Q: The target is a helix-turn-helix transcriptional regulator from Peptoniphilaceae: MTFGEKIKTLRKERGMTQKDLAEALGLSLRTISNYETGGLRPRHDATYDALAALFHVPKTYFFTEEDAFISAAEARWGKSGAADARELVDGVIGLFAGGRLDEEDKQAVFEAIQEAYFRAKLENESKKAGGPYEQDE

The starting design is a 94-residue minibinder: SEEDEAVRRYDRRIRERLGRIQREISEIMVDVADEASERGISVNEALLLVLKILGAANAGSEDKELLDELREIVPEEVVERLIEQMRRIARRRQ

Structure prediction before any mutation:
């Protein structure tokens, strides 16, 4: 689901209009409408915090799955990890533009690449780091 | 939660359109990434190779040179599983 789709879904689940959401966040109706249509994304981290607090979800719920993947890779492996993750995301988008698979199928490919990347990288790190056999006192 | 239900609906639809392609593709990609890591080959480059192979199938073509490159990384069994998924994708109509 896109960021806009997530906002719209959560808003509707709470029985809120776009105007209600705008008032709750201290934003204009036009801004909320643009968020939901994908024309705009929050410029400030505080807006993500406010959305998370309002809807009682983790802030990371509002990131696109692509952004979440890139951020998780960066958190673990720095800018090199972010670059790797972005390359894979761009690969899925570019290599699967159009063609025989629909958007749901393309999402499945993206999820598969995410799983494979993290599992392989984390397992390799765990083996190199000495694994679960801790030497601490 | 909404993410859990979305994942389940997405999984069901994928199986209906591609057979069990999502599960098989995930297992193939994991195997490729593991073999690349064990050989000291970039996991990212190995996964991009698989994406290029599947992307060609999505566009209605096959790239034998990319398959040969993959054979340098993984056992033939993994390549054969990927070829099966390529053919399932190629049989799809738009």

Where do they meet?

A: The binder's first two helices cover a largely hydrophobic surface that includes target Leu88, Phe96, Ile113 and Ala116. Binder Asn58 and residues near the C-terminus meet the target's Gly98 to Leu101 loop. All structures and outcomes here are computed, not measured.

Q: The first step is V7L+N58L. Does predicted binding rise, fall or hold?

A: It falls sharply, with no reliable placement of the binder. Binder Val7 has no stable target contact, whereas Asn58 hydrogen-bonds to the target loop's backbone, which a leucine side chain cannot do. That suggests N58L, though this pair cannot separate the mutations.

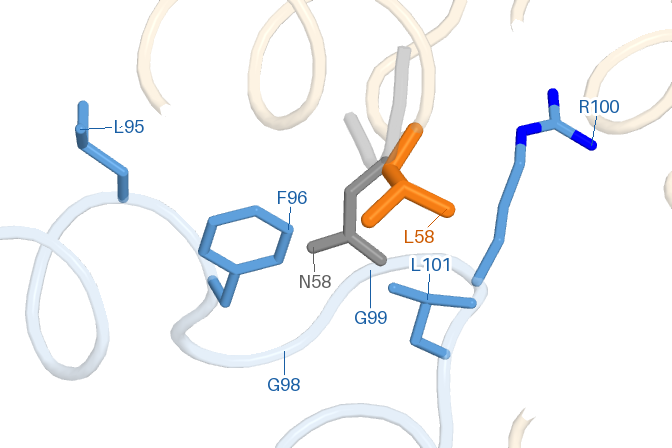
N58L overlaid on the earlier pose near target Phe96 and Arg100, with the old side chain gray, the new orange and target residues blue. In every panel, a dashed line is a polar contact in that particular model; a bond that most other predictions lack is treated as absent in the text.

Q: I need a binder at least as good as the running best. Does D34R+S37M qualify?

A: Yes, it is predicted to surpass it, and becomes the running best. On helix 1, Arg34 replaces a like-charge pairing with target Glu123 by a salt bridge, despite target Arg119 nearby. Met37 packs against target Ala120 and Asn124, where serine only grazes Asn124. Either mutation could supply the gain.

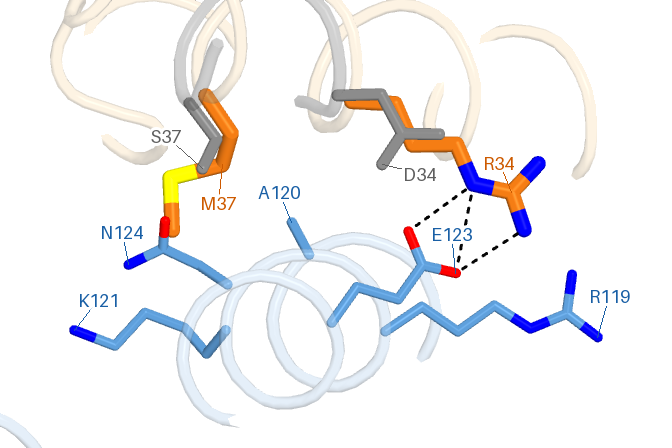
D34R+S37M beside target Arg119, Ala120, Glu123 and Asn124.

Q: Would you expect V7L alone to destabilise the complex?

A: No, stability likely stays about the same, and the mutation is not kept. Neither side chain holds a target contact, which further implicates N58L in the first step.

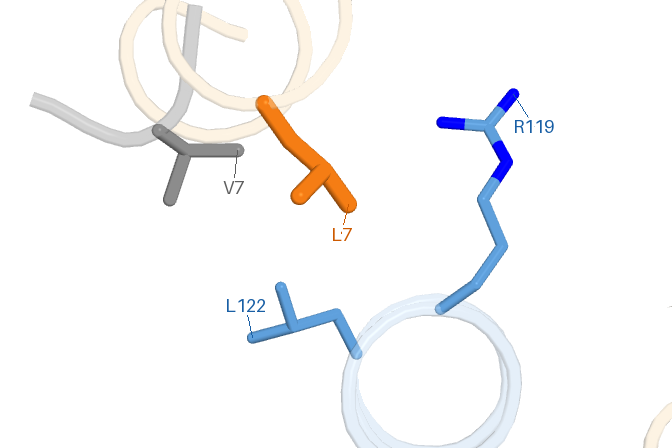
V7L with target Arg119 and Leu122.

Q: How would you classify the effect of R34N+A57D on binding?

A: As a large predicted decrease. Binder Asn34 trades the salt bridge to target Glu123 for a hydrogen bond. Asp57 on helix 2, like alanine, only brushes target Arg100, but binder Ala90 and Arg92 lose their backbone hydrogen bonds to that residue. Either site could be responsible.

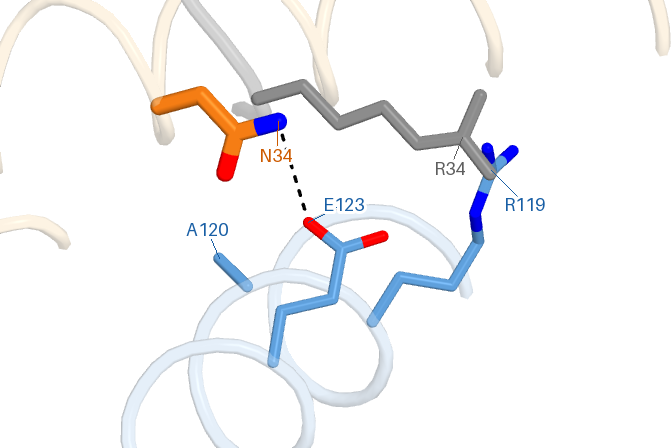
R34N near target Arg119 and Glu123.

Q: Does E3Y+I89V at least equal the running best?

A: No, it is predicted to fall short. Binder position 3 has no lasting target contact either way, and Val89 on helix 4 still meets target Leu101. The smaller valine may cover it less well, but the contacts do not settle the cause.

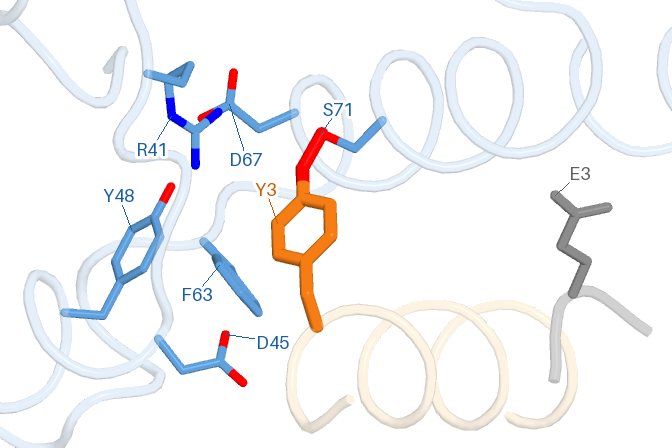
E3Y with target Arg41, Tyr48 and Phe63.

Q: Is M29Y likely to destabilise the complex?

A: Yes, severely, by prediction. Met29 on helix 1 lies against target Ala112 and Ile113; tyrosine keeps both and adds Ala116. These contacts do not explain the drop, though a rigid ring may suit this surface less than flexible methionine.

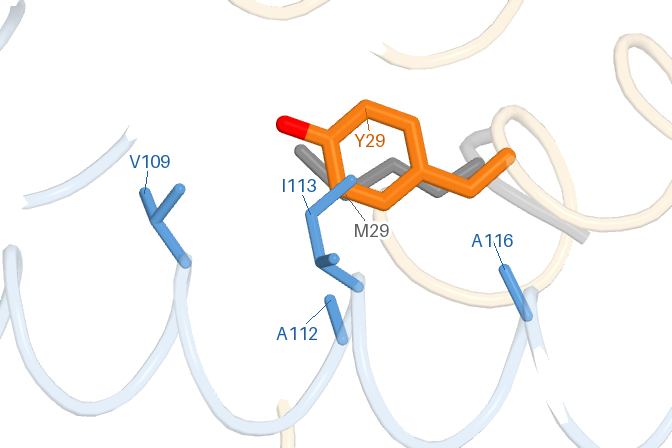
M29Y beside target Ala112, Ile113 and Ala116.

Q: Does I89Q+R92K increase binding, decrease it or leave it unchanged?

A: Predicted binding decreases greatly. The binder's polar Gln89 gives up the packing against target Leu101. Lys92, although still positive, loses arginine's salt bridge to target Asp105 and the backbone hydrogen bond to Arg100. Both mutations plausibly loosen the hold around the loop.

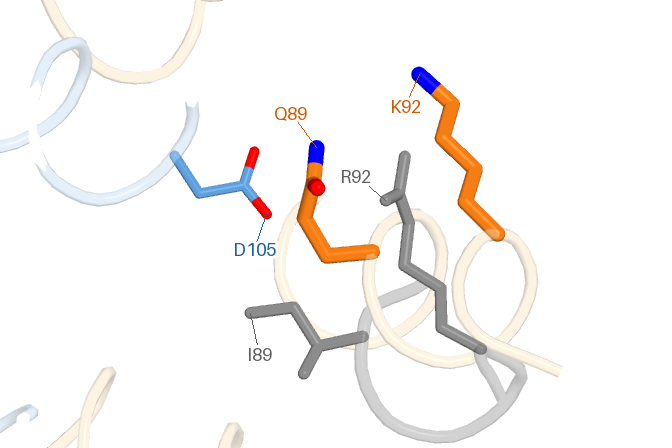
I89Q+R92K near target Asp105.

Q: Does M29W+L51S clear the bar of the running best?

A: No, it is predicted to do worse. Binder Trp29 keeps target Ile113 and exchanges Ala112 for Val109 and Ala116. On helix 2, Leu51 nestles against target Val92, Phe96 and Ile113, which small, polar serine hardly reaches. Lost hydrophobic packing is a plausible cause, but the ring may contribute.

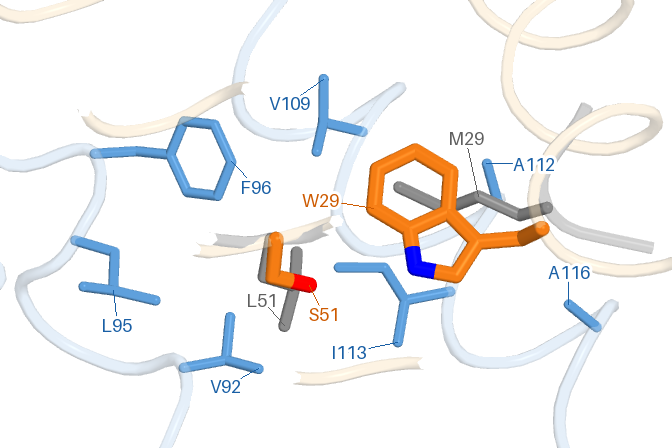
M29W+L51S among target Val92, Phe96, Val109 and Ile113.

Q: Would D4E make the complex less stable?

A: No, modelled stability is about the same. Neither acidic side chain engages the target steadily from this end of helix 1. A salt bridge appears between binder Glu27 and target Arg119, but the running best stands.

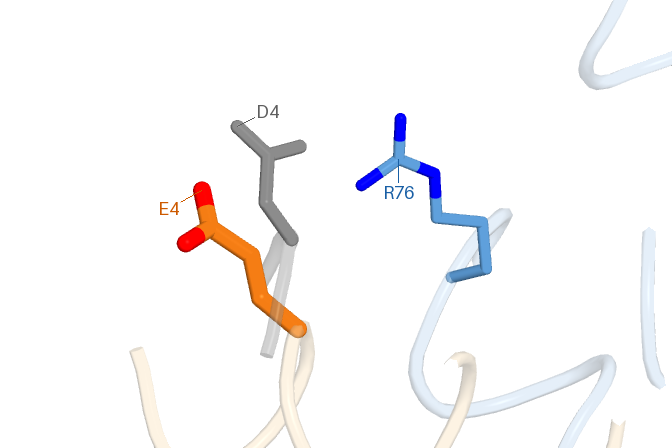
D4E with target Arg76.

Q: Which way, if any, does I21F move binding?

A: Predicted binding increases, and the mutation joins the running best. Ile21 on helix 1 has no persistent target contact, while phenylalanine reaches target Asp105 and Ala108. The added surface probably outweighs the lost contact between binder Ser26 and target Ala112.

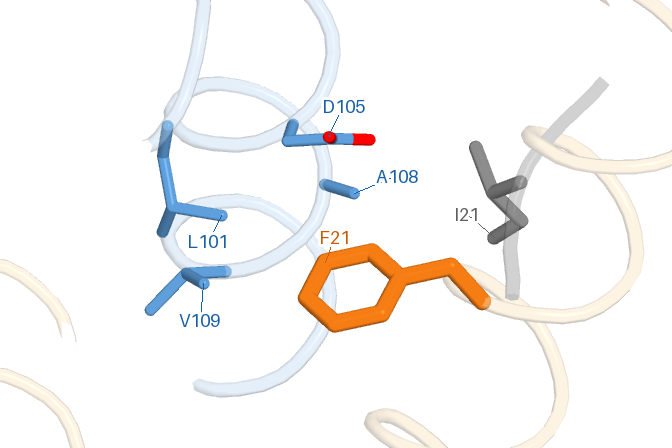
I21F near target Asp105 and Ala108.

Q: Is S26R+A90Y as good as that design?

A: Yes, it roughly matches it in prediction, but is not carried forward. Binder Arg26 gains a salt bridge to target Glu115, perhaps offset by repulsion from target Arg119. Binder position 90 bonds to target Arg100 through its backbone, which tyrosine preserves.

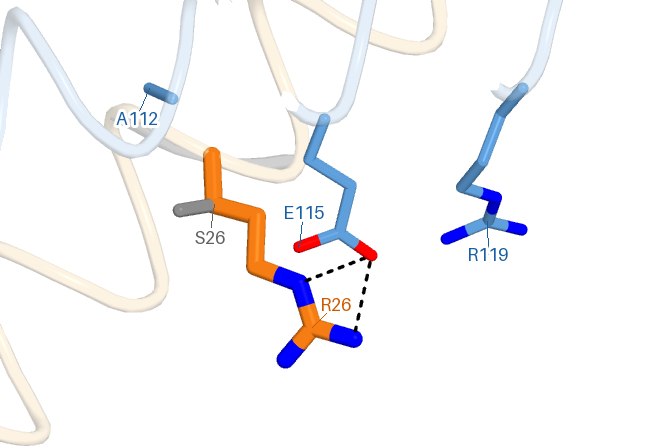
S26R beside target Glu115 and Arg119.

Q: Should I expect M37R+N58L to destabilise the complex?

A: Yes, the predicted loss is large, and no dependable pose emerges. In the running best, Met37 rests against target Ala120, Lys121 and Asn124, and Asn58 bonds to the target loop. Both are replaced, and the new contacts cannot be read.

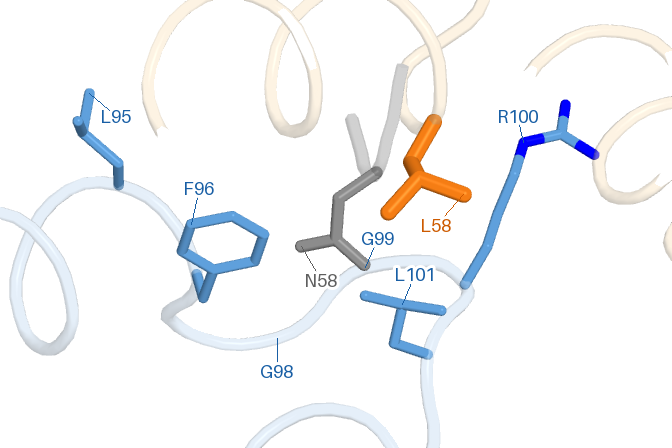
N58L overlaid on the earlier pose near target Gly98, Arg100 and Leu101.

Q: How do you classify N58L by itself?

A: Predicted binding is greatly decreased. Binder Leu58 still touches target Leu101 but loses the hydrogen bonds to the backbone of Gly98, Arg100 and Leu101. Binder positions 51, 54 and 58 also lose target Phe96. This mutation alone does the damage, probably because asparagine's amide secures the loop and the neighbouring packing.

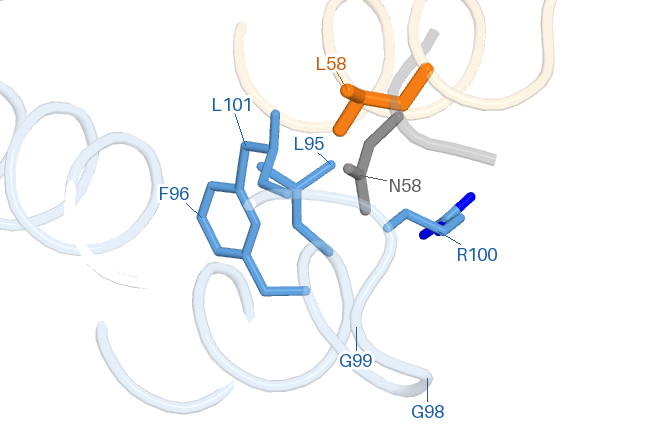
N58L beside target Phe96 and the Gly98 to Leu101 loop.

Q: Does G55M+N58L measure up to the running best?

A: No, it is predicted to fall far short. Met55 on helix 2 reaches target Phe96 and Leu101, where glycine offers almost nothing, but the loop hydrogen bonds are again missing and the binder shifts. Extra hydrophobic contact apparently cannot replace them.

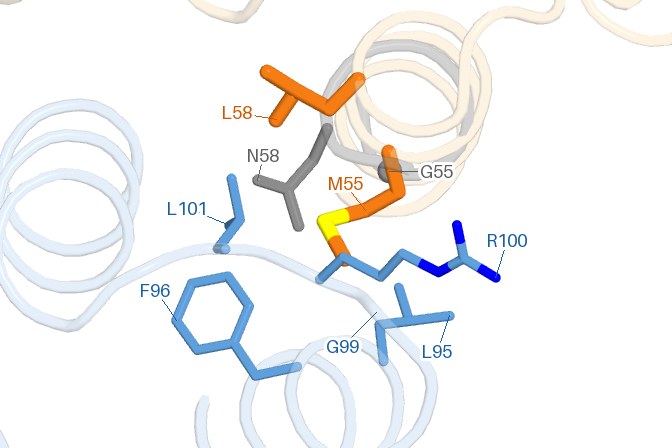
G55M+N58L near target Leu95, Phe96 and Leu101.

Q: Might L18M destabilise the complex?

A: No, stability is expected to stay similar. Both side chains lie against target Glu104 from helix 1, so the exchange seems conservative. Leu18 stays.

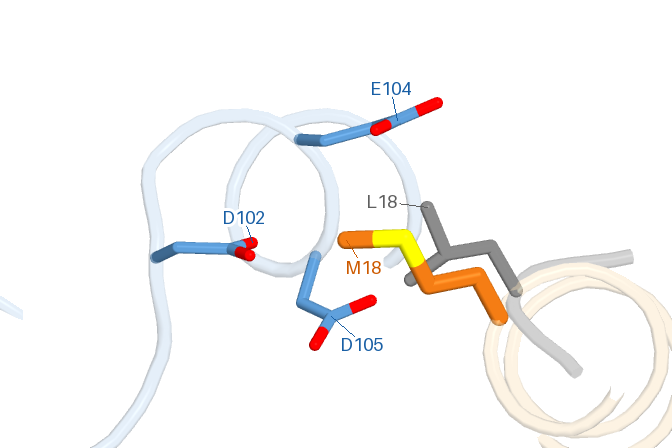
L18M beside target Glu104.

Q: Is binding higher, lower or unchanged with N44H+L51I?

A: It is predicted to be about unchanged, so neither helix 2 mutation is kept. His44, like asparagine, hydrogen-bonds to target Asp84 and Glu87, and it adds contact with Tyr117. Ile51 keeps target Val92 and Ile113 while exchanging Phe96 for Leu88 and Gly91. Each retains its position's chemistry, which may explain the tolerance.

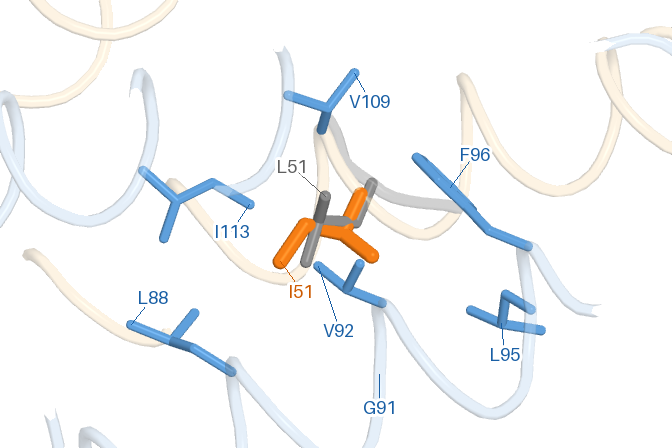
L51I among target Leu88, Val92, Phe96 and Ile113.

Q: Which design is best overall?

A: The one carrying I21F+D34R+S37M, with a confidently modelled interface and far better predicted binding than the start: SEEDEAVRRYDRRIRERLGRFQREISEIMVDVAREAMERGISVNEALLLVLKILGAANAGSEDKELLDELREIVPEEVVERLIEQMRRIARRRQ

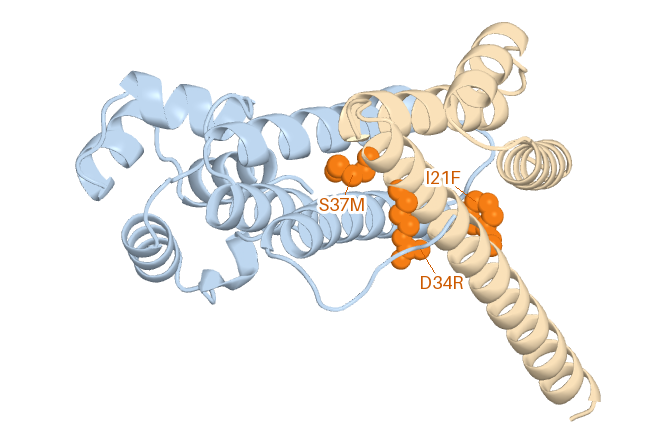
The final complex, with the target pale blue, the binder pale orange and side chains that differ from the start as orange spheres.

Q: What does this target want from a binder?

A: Most clearly, the predictions favor binder Asn58 hydrogen-bonding to the target loop's backbone, with Ile89 against target Leu101 and Arg92 paired with target Asp105. Along the helices, they favor flexible Met29, aromatic Phe21, an aliphatic residue at binder position 51 and a hydrogen-bonding one at 44. Near target Glu123 and Asn124, they favor positive Arg34 together with hydrophobic Met37.

They argue against binder Leu58 and Tyr29. Less certainly, since the evidence comes from paired mutations, they also discourage polar residues at 51 or 89 and replacing Arg34 or Arg92.